Q: A glutamate on a helix of the target sits among serine, arginine, tyrosine and valine side chains from a nanobody. The target is an ABM domain-containing protein from the PVC group.

Its sequence is: MIEIKTIAEFRVKGDQTEAFRSMLAGALVETRSFEGYKGVDIFEDQEKSVFYELSNWGSHSDYDRYLAWRTEQGIGDLLGPMLGGGFPEGFGVRKFEKADI

The starting nanobody binder is: EVQLVESGGGLVQAGGSLRLSCAASGRTSSILVVGWFRQAPGKERTFVARIGWRSGRTYYADSVKGRFTISRDNAKNTVYLQMNSLKPEDTAIYYCAAIAILPDSRLKRYWGQGTQVTVSS

Backbone model:
Amino acid sequence: MIEIKTIAEFRVKGDQTEAFRSMLAGALVETRSFEGYKGVDIFEDQEKSVFYELSNWGSHSDYDRYLAWRTEQGIGDLLGPMLGGGFPEGFGVRKFEKADI
Amino acid sequence: EVQLVESGGGLVQAGGSLRLSCAASGRTSSILVVGWFRQAPGKERTFVARIGWRSGRTYYADSVKGRFTISRDNAKNTVYLQMNSLKPEDTAIYYCAAIAILPDSRLKRYWGQGTQVTVSS
């Protein structure tokens, strides 16, 4: 299994950033216990109102199971009002394998 | 691509029942969740129910709990919404929706065409 990094981008409406921070902090409690989770760092571009979630996972399939679990729980319903473009359009994610350099 | 086709809508008296069907086709293995939304005239589309495609876990809006039941038949790639104890305020166009995961982990939402449910008093 190949450990991966994900970069998730959230384009948050300017007047929703405090609500978003609170929601994300709460959600991360469960994320830290999910199978395959390896770590997360959160970064904010305050000027553009964009949050970046950089997370590590044990495999591509570990992350895919996590995303499916969040989606069926309705995270999109919570995120939609907070995101410019709604959900899933205001959310982006890419998965990466470590380059051998 | 995923295609969704709703059926089962119609006119029913208050207190009655209807069963909606949503048949999925195309890349159905990529589906994560299927659900129902509804839209009354002049109102926003609102969540009704959803079911995890693989997990079978169900979720309902408070306004329909105890009256509506979502279920699936994965052999037929079909999701059902059993609507009991219908009220005039349940009158709406009901849309089936799916969220699927693409090979690069991006999500995509798909909508059916909608089916009209009208509950008369």

How do they meet?

A: That glutamate is Glu72, numbering each chain sequentially, without an antibody scheme. The binder's CDR1 and CDR2 loops lie along the target from Ala68 to Asp77, while CDR3 reaches Asp64, Leu67, Thr71, Phe87, Pro88 and Lys95. All structures and binding outcomes here are computed predictions, not measurements. Each design modifies the incumbent, the best one so far.

Q: Binder Ile99, in CDR3, rests against target Thr71 and Phe87. Does I99P weaken or strengthen the predicted association?

A: It weakens it greatly, and no reliable pose emerges. Proline probably removes useful packing and distorts the loop's backbone.

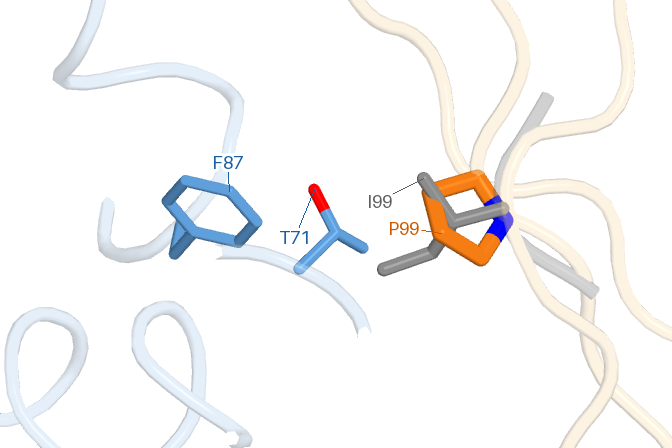
I99P beside target Thr71 and Phe87, with the old side chain gray, the new one orange and target residues blue. Throughout, dashed lines are the polar contacts of just the one model drawn; only those that persist from model to model count as bonds in the text.

Q: Binder Asp104, in CDR3, grazes target Val93 and Arg94. Is D104L predicted to bind better than the incumbent, worse, or the same?

A: About the same, so aspartate stays. Leucine only brushes those residues too, apparently burying little of its hydrophobic surface.

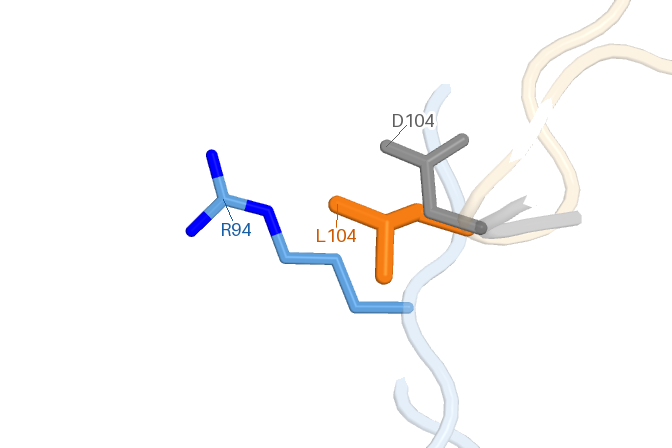
D104L beside target Arg94.

Q: Binder Arg106, in CDR3, hardly reaches target Val93. What is the verdict on R106D?

A: Neutral; predicted binding is flat, and the change is dropped. Aspartate skims target Gly92 and Val93, and the tolerated reversal suggests that charge matters little here.

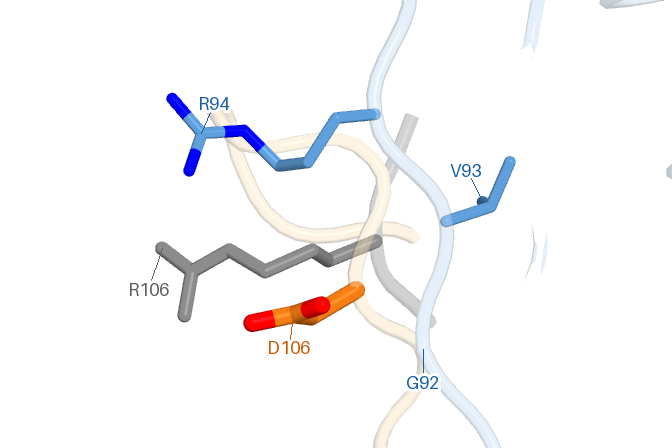
R106D beside target Gly92, Val93 and Arg94.

Q: Binder Gly52, in CDR2, lies just within reach of target Glu72. Is G52D expected to be a stronger binder?

A: No, far weaker, and the complex has no dependable pose. A plausible cause is a negative charge crowded against the target's glutamate.

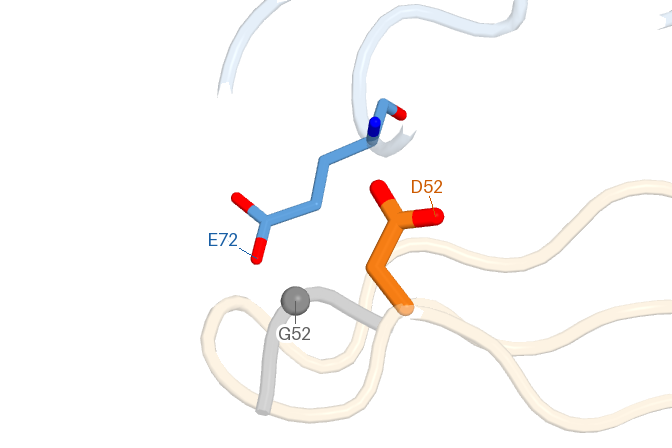
G52D beside target Glu72.

Q: Binder Arg109, in CDR3, leans on target Pro88. Is the target bound less tightly after R109W?

A: Yes, less tightly in the prediction. Tryptophan also lies against Pro88, so the contacts do not explain the loss.

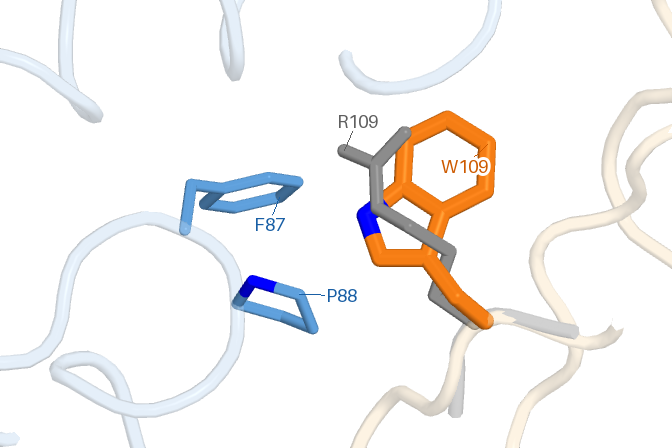
R109W beside target Phe87 and Pro88.

Q: Binder Arg106 still only grazes target Val93. Following R106N, how does the design compare?

A: It is predicted to bind better and becomes the incumbent. Asn106 hydrogen-bonds to the backbone of Val93. Its short, neutral amide seems well suited to the backbone groups of that target strand.

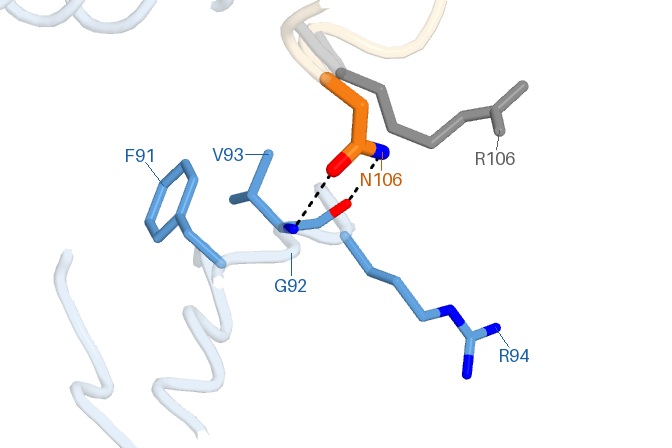
R106N beside target Phe91, Gly92, Val93 and Arg94.

Q: N106Y replaces that asparagine, bonded to target Val93, with tyrosine. Does it weaken or strengthen the association?

A: It weakens the modelled association. Tyr106 finds no stable contact, although binder Leu107 gains target Phe91. Losing the backbone bond is the likely cost.

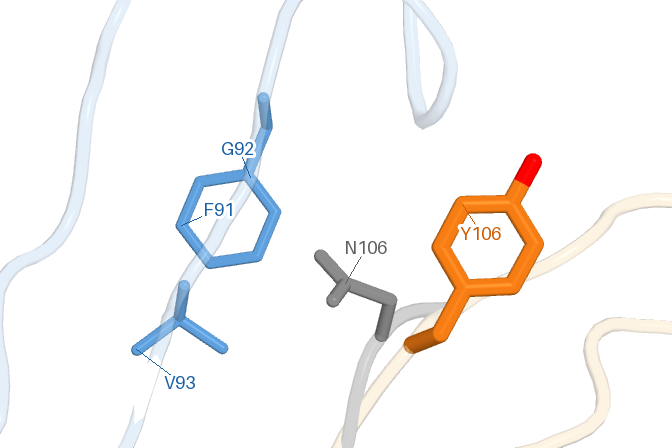
N106Y beside target Phe91, Gly92 and Val93.

Q: Binder Ser55, in CDR2, hydrogen-bonds to target Glu72. Is S55H better, worse, or the same?

A: Predicted binding is about the same, so serine stays. Histidine presses against Glu72 instead of bonding to it. Binder Arg50 loses its bonds to the backbone of target Glu72 and Gln73, and binder Tyr59 leaves Glu72. The new packing may offset these losses.

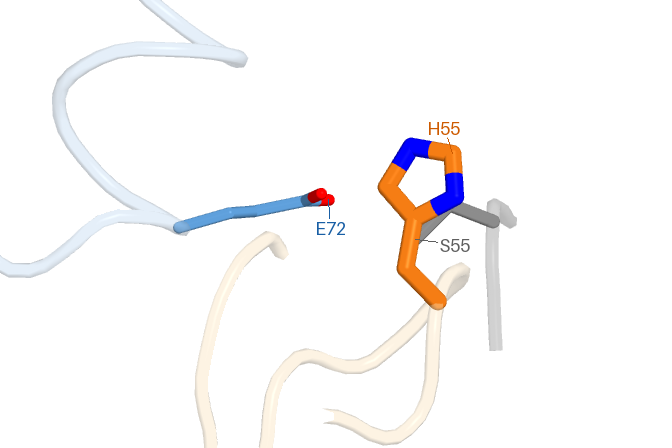
S55H beside target Glu72.

Q: What is the verdict on N106S, which shortens the binder residue bonded to target Val93?

A: Unfavourable; predicted binding goes down. Serine scarcely reaches Val93 and is probably too short to keep the bond. Binder Leu32 loses target Thr71, and binder Ile101 and Ser105 lose their hold on target Asp64. New contacts from binder Leu107 to target Phe91, and binder Arg109 to the target's Phe87 backbone, apparently fail to compensate.

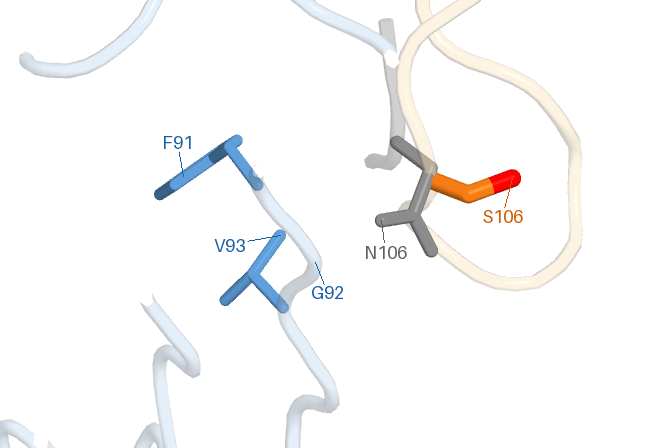
N106S beside target Phe91, Gly92 and Val93.

Q: In the incumbent, Val33 of CDR1 only brushes target Thr71. Is V33I expected to be a stronger binder?

A: Yes, stronger, and it joins R106N in the incumbent. Ile33 settles against target Thr71 and Glu72, its extra carbon probably filling a gap. The backbone of binder Ser55 gains a hydrogen bond to Glu72, although binder Arg50 loses its bonds to the target backbone and binder Tyr59 parts from Glu72.

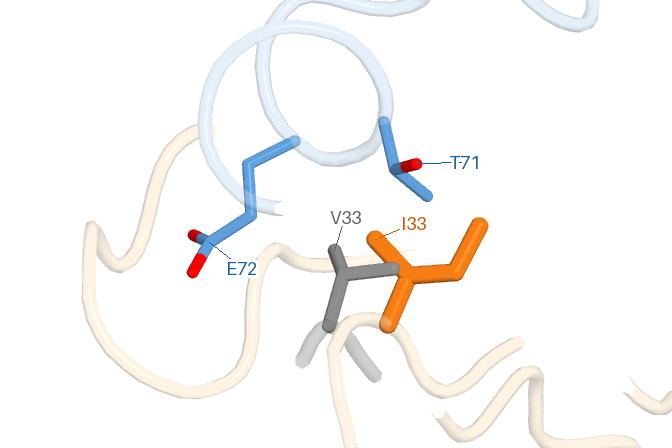
V33I beside target Thr71 and Glu72.

Q: Binder Arg54, in CDR2, makes glancing contact with target Glu72. Is the target bound less tightly after R54K?

A: No, about equally tightly in the prediction, so arginine stays. Lysine keeps both the positive charge and the marginal contact, which may be why little changes.

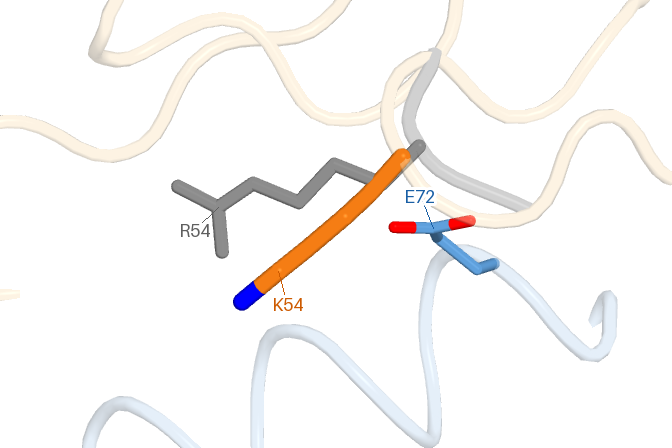
R54K beside target Glu72.

Q: Binder Leu107, in CDR3, nestles among target Leu67, Phe87 and Pro88. Following L107F, how does the design compare?

A: It is predicted to bind far worse, with no trustworthy pose. This hydrophobic hollow probably fits leucine too closely to admit a rigid aromatic ring.

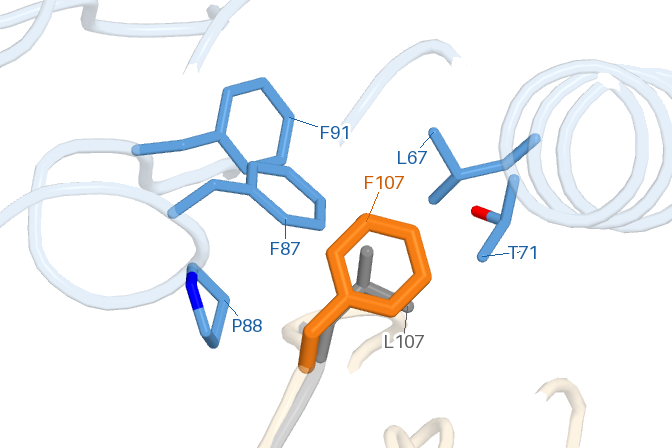
L107F beside target Leu67, Thr71, Phe87, Pro88 and Phe91.

Q: Binder Asp104 now skims target Val93 and Lys95. Does D104G weaken or strengthen the association?

A: It weakens the computed association. Glycine keeps those faint contacts and binder Leu107 gains target Phe91, so the contacts offer no clear cause. Since leucine is tolerated here in an earlier design, added loop flexibility seems likelier than lost charge.

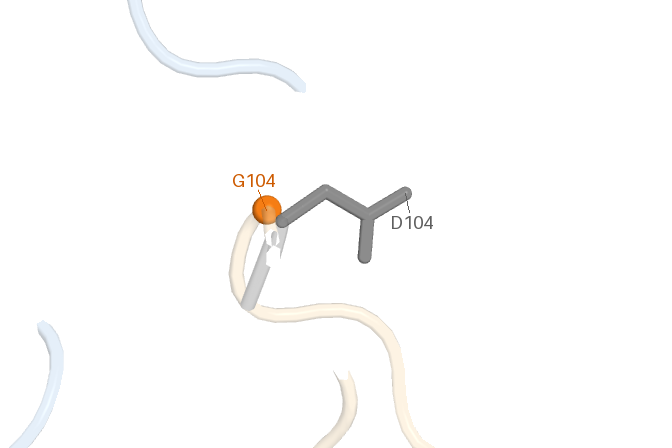
D104G, with no target residue close enough to be drawn.

Q: Binder Ile101, in CDR3, sits against target Asp64. Is I101M better, worse, or the same?

A: Better in predicted binding, so it is carried forward with V33I/R106N. Met101 keeps Asp64 and adds target Leu67 and Ala68, while binder Ser105 loses a contact with target Tyr63. The longer, flexible side chain probably follows the helix surface more closely than branched isoleucine can.

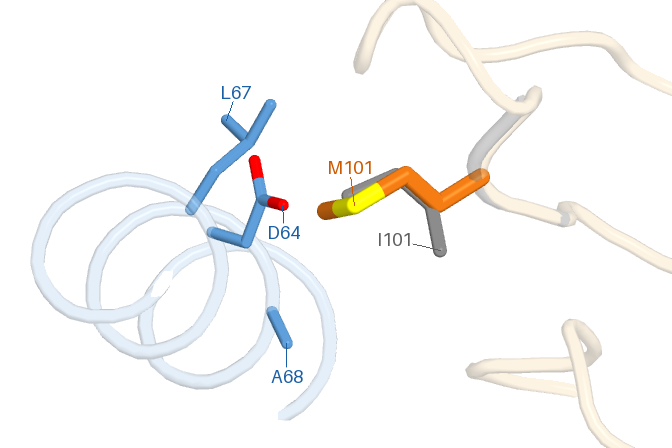
I101M beside target Asp64, Leu67 and Ala68.

Q: Binder Ser105, in CDR3, hydrogen-bonds to target Asp64 and Lys95 and rests against that lysine. What is the verdict on S105R?

A: Very unfavourable; predicted binding falls sharply. Arginine touches both and forms a salt bridge with Asp64, but its positive charge lies near Lys95, and binder Asn106 loses packing against target Val93. Repulsion and bulk probably outweigh the bridge.

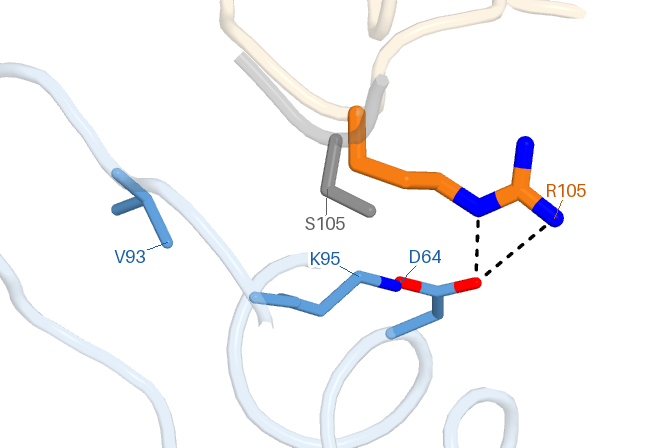
S105R beside target Asp64, Val93 and Lys95.

Q: The incumbent's Ile99 lies against target Phe87. Is I99L expected to be a stronger binder?

A: No, far weaker. Leucine touches target Thr71, Phe87 and Pro88, so the contacts alone do not explain it. With proline also faring badly, isoleucine's particular shape may be needed to support CDR3.

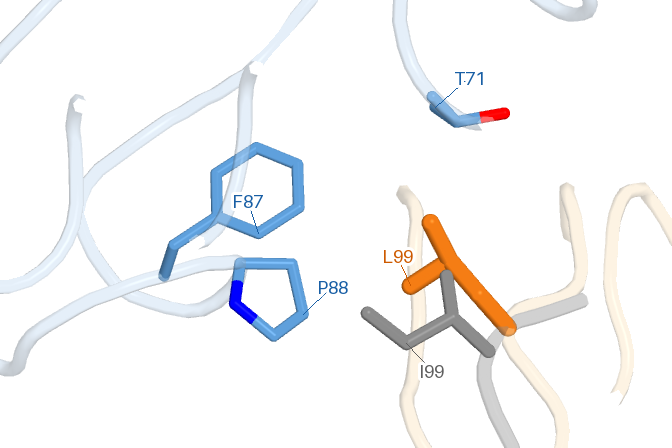
I99L beside target Thr71, Phe87 and Pro88.

Q: Binder Leu32, in CDR1, covers target Ala68 and Thr71. Is the target bound less tightly after L32E?

A: Yes, less tightly as modelled. Glutamate merely grazes both, and its charge probably suits this largely nonpolar patch poorly. Binder Arg50 and Tyr59 gain contacts around target Glu72 and Gln73, but binder Ser55 loses its backbone bond and binder Asn106 its packing.

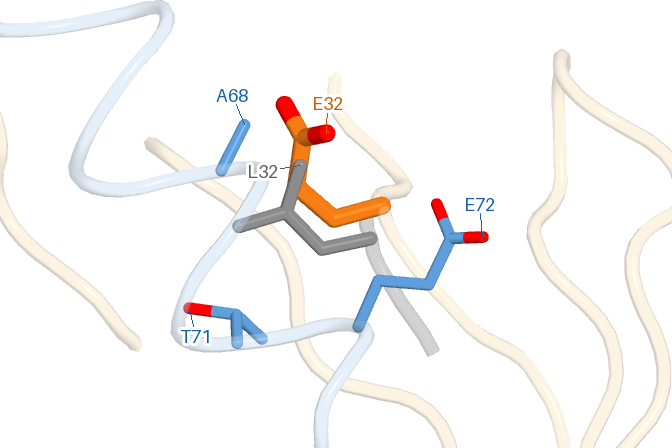
L32E beside target Ala68, Thr71 and Glu72.

Q: Binder Met101 spans target Asp64, Leu67 and Ala68. Following M101F, how does the design compare?

A: It is predicted to bind far worse. Phenylalanine keeps Leu67 but trades the others for target Val93, and binder Ser105 loses its hydrogen bonds to target Asp64 and Lys95. In CDR2, Arg50 and Arg57 gain contacts while Ser55 loses its backbone bond. The ring probably pushes CDR3 out of position.

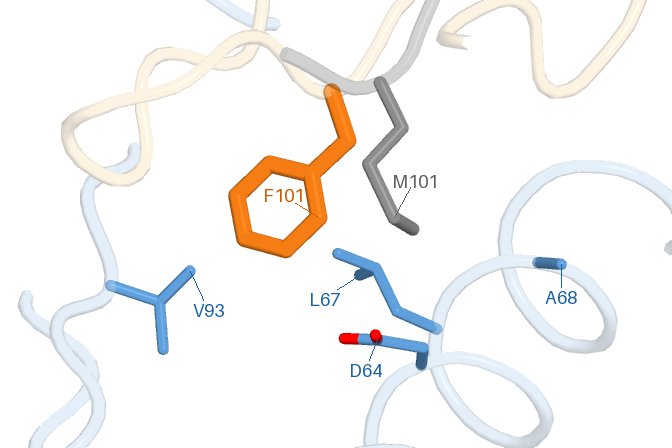
M101F beside target Asp64, Leu67, Ala68 and Val93.

Q: Binder Gly52 still just reaches target Glu72. Does G52L weaken or strengthen the association?

A: It weakens the predicted association. Leucine presses against Glu72, but binder Ile33 loses its packing there and binder Ser55 its hydrogen bonds. Together with the aspartate result, this suggests that glycine leaves room for the target's glutamate to meet its partners.

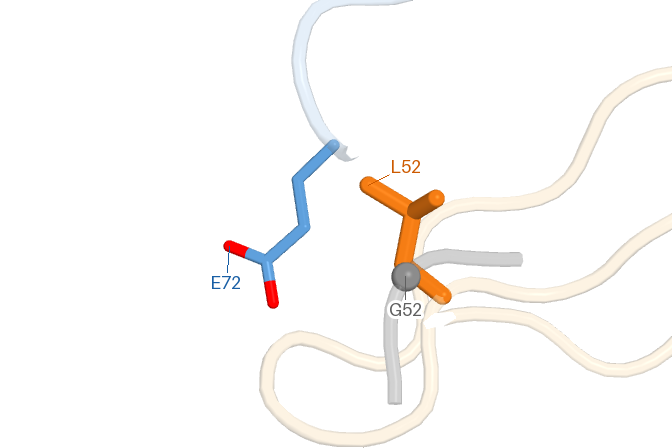
G52L beside target Glu72.

Q: Which design is best overall?

A: V33I/I101M/R106N, which has a confidently modelled interface and is predicted to bind far better than the start.

Its sequence is: EVQLVESGGGLVQAGGSLRLSCAASGRTSSILIVGWFRQAPGKERTFVARIGWRSGRTYYADSVKGRFTISRDNAKNTVYLQMNSLKPEDTAIYYCAAIAMLPDSNLKRYWGQGTQVTVSS

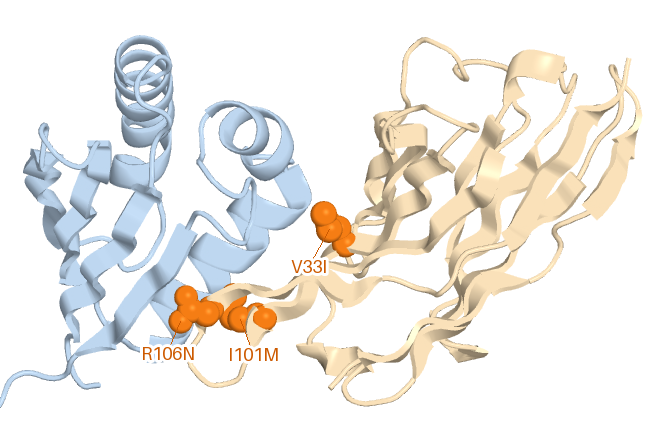
The whole final complex, with the target pale blue, the binder pale orange and the V33I/I101M/R106N side chains as orange spheres.

Q: What does this target want from a binder?

A: The predictions favour closely fitted, nonaromatic hydrophobic side chains. Binder Leu32, Ile33 and Met101 cover the target's helical face from Asp64 to Glu72. Binder Ile99 meets target Phe87, and binder Leu107 sits among target Leu67, Phe87 and Pro88.

Around that core they favour compact polar residues: binder Ser105 bridging target Asp64 and Lys95, and binder Asn106 bonding to the target's Val93 backbone. Binder Ser55 bonds to target Glu72, though histidine is tolerated. Arginines complete the modelled interface, with binder Arg50 at target Asp77, Arg57 at Gln73, and Arg109 at Phe87 and Pro88.

In the binder, the predictions argue against aromatic rings at 101, 106, 107 and 109, negative charge at 32, arginine at 105, glycine at 104, and filling the space at Gly52. Even leucine for Ile99 is heavily disfavoured, so the right shape appears to matter more than extra contacts.